Target, an amino-acid acetyltransferase from Gammaproteobacteria: MSRKKFETTRDANADDLPAIIDIIAPLEQAGVLVARNREQLARELHHFTVMEREGMLVALAALYPYKKVGDEHPSIGEIACITTHPDYRNGSRASDLLAIIEAKAKRENIDTLFVLTTQTSHWFIERGFREGELSELPEQKKALYNYQRQSKVFLKKIGAE

Starting nanobody: QVQLQESGGGLVQAGDSLRLSCTTSGSTFSSLAFGWFRQAPGEEREFGASITRGGITLYADSVKGRFTISRDNAKNTVYLQMNSLKAEDTAVYYCAAGDDFGFGIAEFYRYWGQGTQVTVSS

The two are predicted to dock like this:
Amino acid sequence: MSRKKFETTRDANADDLPAIIDIIAPLEQAGVLVARNREQLARELHHFTVMEREGMLVALAALYPYKKVGDEHPSIGEIACITTHPDYRNGSRASDLLAIIEAKAKRENIDTLFVLTTQTSHWFIERGFREGELSELPEQKKALYNYQRQSKVFLKKIGAE
Amino acid sequence: QVQLQESGGGLVQAGDSLRLSCTTSGSTFSSLAFGWFRQAPGEEREFGASITRGGITLYADSVKGRFTISRDNAKNTVYLQMNSLKAEDTAVYYCAAGDDFGFGIAEFYRYWGQGTQVTVSS
């Protein structure tokens, strides 16, 4: 089935919130996604990219921007919450979303992406991420790192040094 | 490198039960998450069930309540108990292994078995 004919990728909006919750809540309950405060999620929807097929959300992921200390504009991006609708778990939608988010990050002058995982992620390594150190996280994330769960940091440079 | 081998497939009647097994060769069973996927003739492969390293499970709606995934770290084996089988469960069943990350999404499973045929006749 041709995805291009019936699927579009766009920024999420407020109308998407119920569908986003329906997709992520079972994974949060299973412990494979970090649970998200619903009020905060609602305020942060503009950081989400969604794939829509004939009115249904089939995949989603977030890009959260962070500033370096002293910078006026964000240059570091966190990729979070990559997932698909339960009926769309086959295929390449997660890889396609990652590519779209990397392109979006470059347009917004983000030069470094990171993801937090609980273990080594070969999927991210195959896509150009390397395991990194806690010291490479934005200060806001360093403050929370050791209190919630064991996490590994994976990073990818996507711009000029 | 991890190699996966499924067993326990066969021909059964609708309403029957069947238990699939997936064994690993290699040194890292307890550090892997597992999933069962299936592919019927002429259809795309679909998610069935998955289990994390810590034993947390997720099921497709089509099998929830009928199928149970479990793991036995001492035997390096993952099981899929399939109860109340229906003709639409006819498929090749694949065991897959990877990280807990991307749970249930086929792209994130690094290792795949060759598959075992399950045929449910009415």

The nanobody's CDR3 covers target residues around Thr83, the loop and helix from Arg89 to Ser95, and the stretch from Thr117 to Phe124. CDR2 reaches the target's Leu27, Ala30 and Gln119, while the framework meets its Arg89 and Asn90. Numbering is sequential along each chain and follows no antibody scheme. The structures are computed, so read every effect on binding as a prediction, not a measurement.

Each mutant is built on and compared with the template, the best design so far.

## Mutant 1: Asp100Ser

Asp100 in CDR3 rests against target Gln119. With serine there, the mutant scores below the template. Ser100 makes a backbone hydrogen bond with Gln119 and reaches target Thr120, but binder Phe101 loses target Phe124. That hydrophobic loss may outweigh the polar gain.

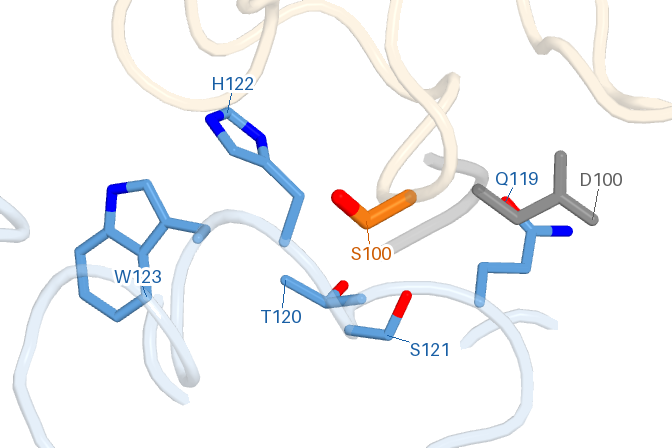
Asp100Ser near target Gln119 and Thr120, with the old binder laid onto the new pose, the old side chain gray, the new one orange and target residues blue. In every panel, a dashed line is a polar contact in that particular model; the text counts only contacts that most of the models share.

## Mutant 2: Arg53Tyr/Asp100Lys

Arg53 in CDR2 hydrogen-bonds to target Gln119, which binder Asp100 also touches. The pair of mutations scores far below the template. No reliable pose emerges to explain this, though a rigid ring or a reversed charge could fit poorly beside Gln119.

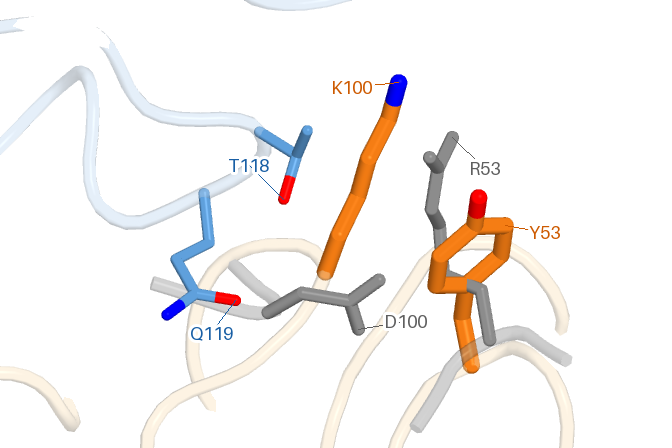
Arg53Tyr/Asp100Lys beside target Thr118 and Gln119.

## Mutant 3: Gly104Asp/Phe108Leu

In CDR3, Gly104 grazes target Arg89, and Phe108 lies against target Ala94 and Trp123. This mutant scores far below the template, and its placement is uncertain. Losing either glycine's flexibility or the aromatic ring could unsettle the loop.

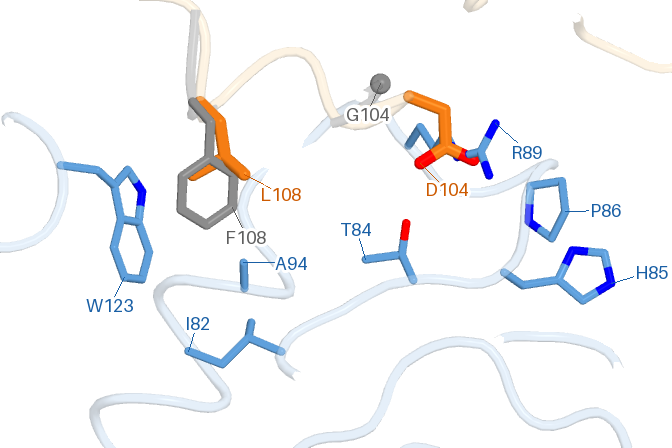
Gly104Asp/Phe108Leu laid onto the earlier pose, near target Arg89, Ala94 and Trp123.

## Mutant 4: Arg53Ile/Phe101Leu

Arg53 has its hydrogen bond to target Gln119, while Phe101 in CDR3 sits against target Thr117 and Phe124. Scoring above the template, this mutant replaces it.

Ile53 still touches Gln119, without the hydrogen bond. Leu101 keeps the ring's partners and adds target Ser121 and Trp123, and binder Asp99 gains hydrogen bonds to Ser121 and the Trp123 backbone. CDR3 may be better seated, but neither mutation can be credited alone.

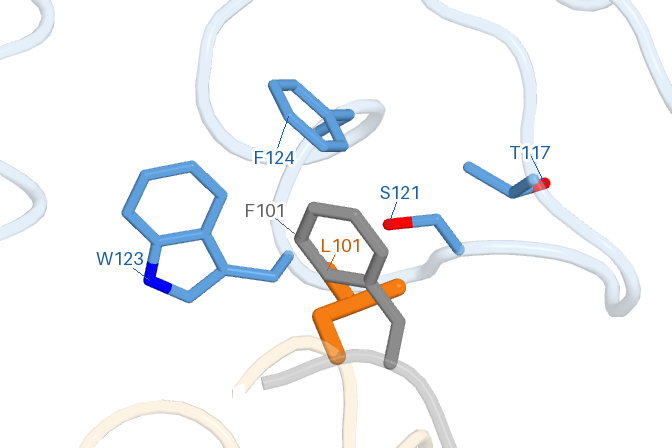
Phe101Leu among target Thr117, Ser121, Trp123 and Phe124.

## Mutant 5: Phe108Val

Valine replaces the CDR3 ring that contacts target Ala94 and Trp123. This single mutation scores far below the template and leaves no dependable pose. A short, branched side chain probably cannot fill the space beside the target's tryptophan, which would also fit the result with leucine in mutant 3.

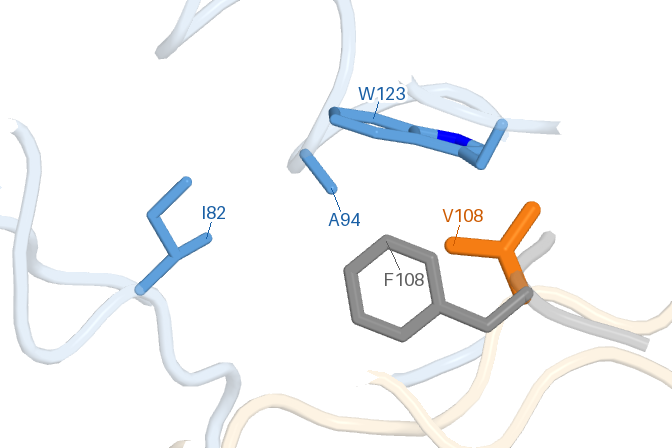
Phe108Val near target Ile82, Ala94 and Trp123.

## Mutant 6: Ile53Ser

Ile53 in CDR2 leans on target Gln119. The serine version scores above the template and is carried forward. Ser53 hydrogen-bonds to Gln119, although binder Leu101 loses target Ser121. A small hydroxyl group plausibly suits the glutamine's amide better than a hydrocarbon does.

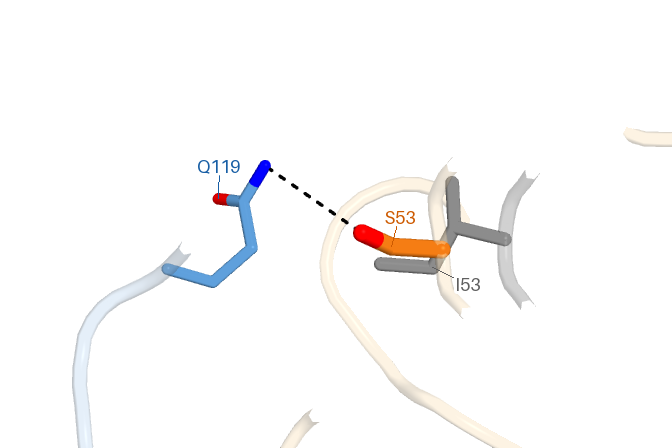
Ile53Ser next to target Gln119.

## Mutant 7: Gly54Arg/Leu101Phe/Phe103Val

Gly54 in CDR2 has no consistent partner. In CDR3, Leu101 touches target Phe124 and Phe103 touches target Val32. Together the mutations score above the template, and all are kept.

Arg54 lies along target Thr118 and Arg149 and hydrogen-bonds to the Arg149 backbone, despite the like charges. The restored Phe101 contacts target Thr117 and Phe124, and the Val103 backbone bonds to target Arg89. Binder Ser31, Asp99 and Asp100 also gain contacts, while Glu107 and Arg110 lose some hydrogen bonding. The wider reach of CDR2 may help, but its share is not isolated.

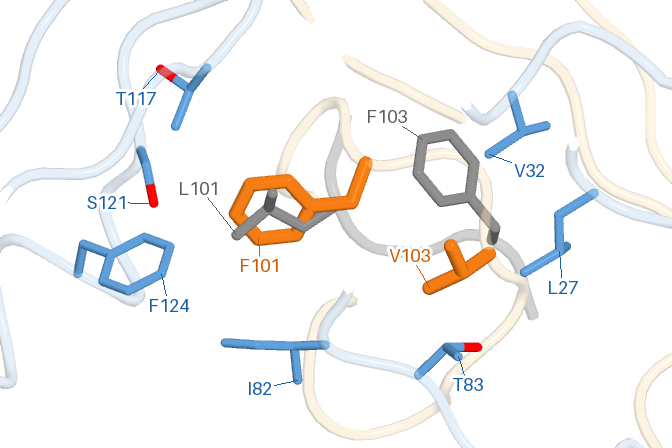
Leu101Phe/Phe103Val with target Val32, Thr117 and Phe124.

## Mutant 8: Arg54Thr/Gly102Ala/Gly104Asp

Arg54 contacts target Thr118 and Arg149, while Gly102 and Gly104 brush target Val32 and Arg89, respectively. The combination scores below the template. Asp104 forms a salt bridge with Arg89 and Ala102 grazes target Ile82, but Thr54 has no lasting contact and binder Val103 loses its backbone bond. The salt bridge apparently cannot repay those losses.

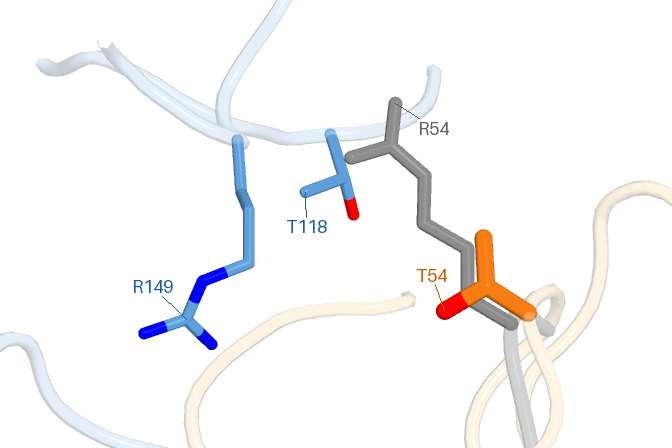
Arg54Thr beside target Thr118 and Arg149.

## Mutant 9: Ile56Gly/Val103Phe

Ile56 in CDR2 covers target Gly31 and Val32, and the Val103 backbone bonds to target Arg89. The result scores far below the template. Phe103 reaches target Leu27 and Val32, but Gly56 only skims target Ala30, and binder Ser53, Arg54 and Leu58 all lose interactions. This suggests that the isoleucine helps seat CDR2 as a whole.

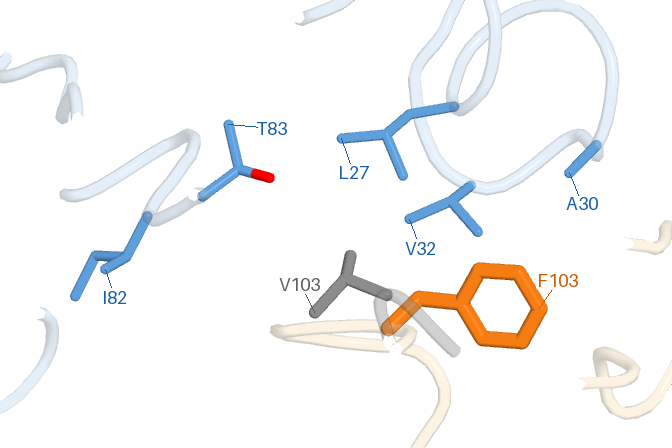
Val103Phe near target Leu27, Ala30 and Val32.

## Mutant 10: Gly104Tyr/Glu107Asp

Gly104 lightly touches target Arg89. Glu107, also in CDR3, nestles by target Ser92, hydrogen-bonds to the target's Ala94 and Ser95 backbone and its Ser95 and Trp123 side chains, and forms a salt bridge with its Arg127. Changing both scores far below the template, with no trustworthy pose. Aspartate keeps the charge but may be too short for this network, and tyrosine may crowd the loop.

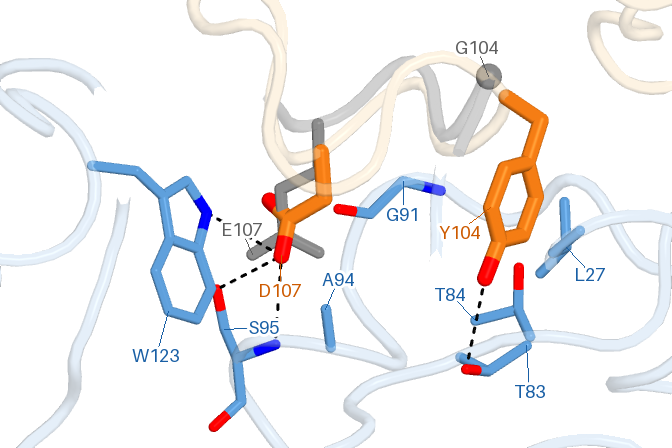
Gly104Tyr/Glu107Asp with target Thr83, Ala94, Ser95 and Trp123.

## Mutant 11: Ile56Val/Phe101Tyr/Glu107Thr

Ile56 meets target Gly31 and Val32, Phe101 meets target Thr117 and Phe124, and Glu107 holds the network around target Ser95. This mutant scores far below the template. It cannot be placed with confidence. Threonine lacks glutamate's reach and charge, making it a likely cause, though the other mutations may contribute.

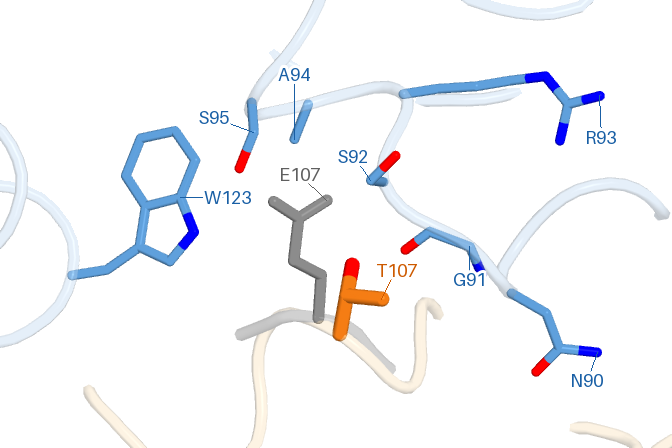
Glu107Thr laid onto the earlier pose, near target Ser92, Ala94, Ser95 and Trp123.

## Mutant 12: Phe101Tyr/Val103Phe

Phe101 rests on target Thr117 and Phe124, and Val103 bonds through its backbone to target Arg89. With both enlarged, the design scores below the template. Tyr101 adds target Ile82 and Val115, and Phe103 trades the Arg89 bond for contact with target Val32. Binder Ser31, Arg54 and Asp99 lose interactions, so the added bulk may shift other parts of the interface.

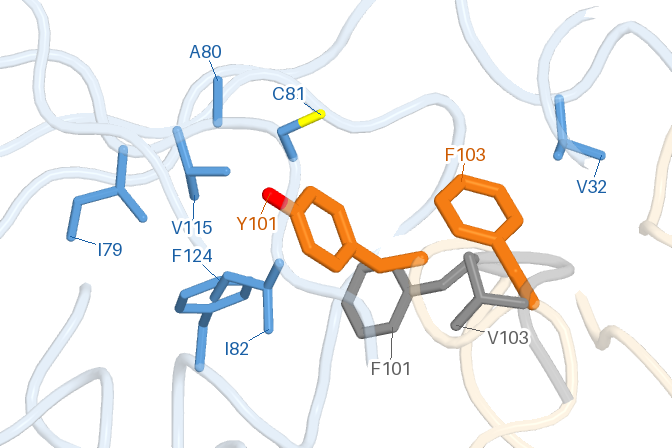
Phe101Tyr/Val103Phe among target Val32, Ile82, Val115 and Phe124.

## Mutant 13: Ile56Arg/Asp100Ser/Ala106Gln

Ile56 lies over target Gly31 and Val32, Asp100 hydrogen-bonds to target Thr118 and touches Gln119, and Ala106 pairs backbone to backbone with target Arg89. These mutations score far below the template.

Arg56 loses Val32, and Ser100 loses Thr118. Gln106 keeps the backbone bond and touches target Asn90, which now hydrogen-bonds to framework Glu44 instead of Arg45. Losses at several places probably add up.

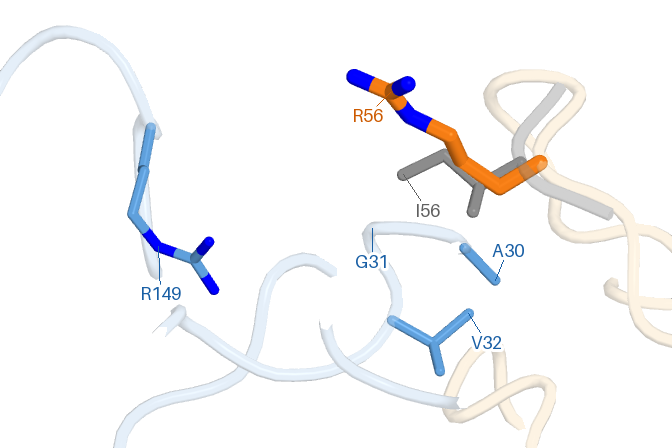
Ile56Arg near target Ala30, Gly31, Val32 and Arg149.

## Mutant 14: Ile105Val

Ile105 in CDR3 fits against target Thr83 and Thr84. Shortened by one carbon, it scores below the template. Val105 makes only glancing contact with those threonines and target Arg89. Binder Arg54 also loses target Thr118 and its bond to Arg149, although some contacts appear elsewhere. Isoleucine's extra length seems to make the fit snug.

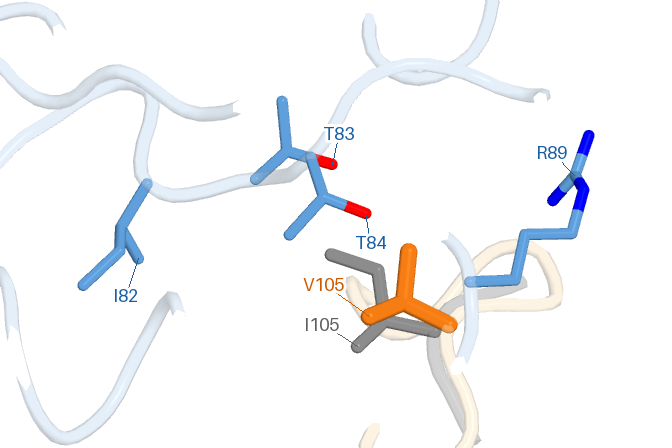
Ile105Val beside target Thr83, Thr84 and Arg89.

## Mutant 15: Ala33Tyr/Glu107Gly

Ala33 in CDR1 makes no regular contact, whereas Glu107 engages target Ser92, Ala94, Ser95, Trp123 and Arg127. The mutant scores far below the template, and its pose is unresolved. Removing the glutamate side chain is the likelier cause, but a clash from tyrosine cannot be excluded.

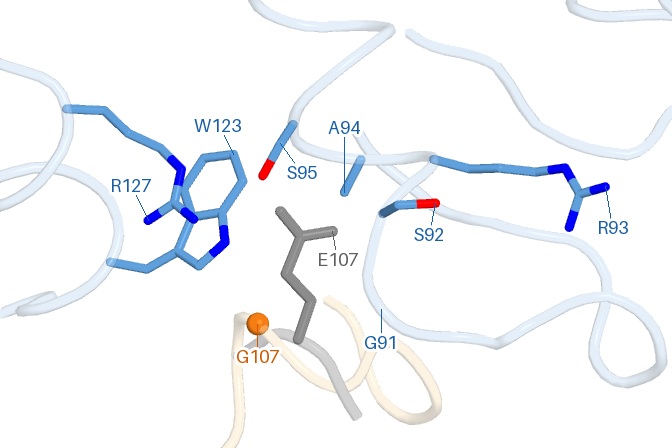
Glu107Gly with target Ala94, Ser95, Trp123 and Arg127.

## Mutant 16: Ser53Ile/Phe101Ile/Val103Leu

Ser53 hydrogen-bonds to target Gln119, Phe101 contacts target Thr117 and Phe124, and the Val103 backbone bonds to target Arg89. This set scores far below the template. Ile53 touches Gln119 without bonding, Leu103 exchanges Arg89 for target Val32, and Ile101 loses Phe124 and keeps only faint contacts. Since leucine served at 101 in mutant 4, isoleucine's branching near the backbone may be part of the problem.

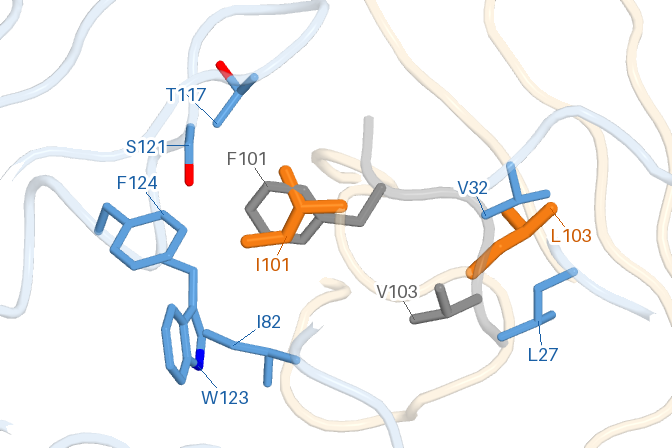
Phe101Ile/Val103Leu near target Val32, Thr117, Ser121 and Phe124.

## The final design

Mutant 7 is the best overall and scores far above the starting nanobody in predicted binding. Its net mutations are Arg53Ser/Gly54Arg/Phe103Val, with position 101 back at phenylalanine.

Final nanobody: QVQLQESGGGLVQAGDSLRLSCTTSGSTFSSLAFGWFRQAPGEEREFGASITSRGITLYADSVKGRFTISRDNAKNTVYLQMNSLKAEDTAVYYCAAGDDFGVGIAEFYRYWGQGTQVTVSS

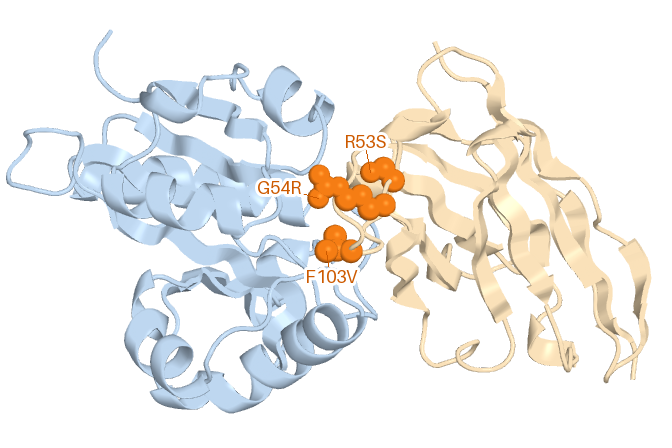
The whole final complex, with the target pale blue, the binder pale orange and side chains that differ from the start as orange spheres.

## What this target wants

The predictions favor a CDR3 with a long acidic side chain, Glu107, at the start of the target helix bearing Ala94 and Ser95. They also favor well-fitted hydrophobic residues: Phe108 against target Trp123, Ile105 against target Thr83 and Thr84, and Phe101, or possibly leucine, against target Phe124. Binder Asp99 and Asp100 supply hydrogen bonds, and the backbones of the compact Val103 and Ala106 engage target Arg89.

In CDR2, the favored side chains are a small polar Ser53 for target Gln119, a long Arg54 reaching target Thr118 and Arg149, and a hydrophobic Ile56 over target Gly31 and Val32.

Single mutations argue against valine at binder positions 105 and 108, serine at 100 and isoleucine at 53. Combined mutations suggest, less directly, avoiding a shorter residue at 107 or 54, a replacement for Ile56, or extra bulk at 103.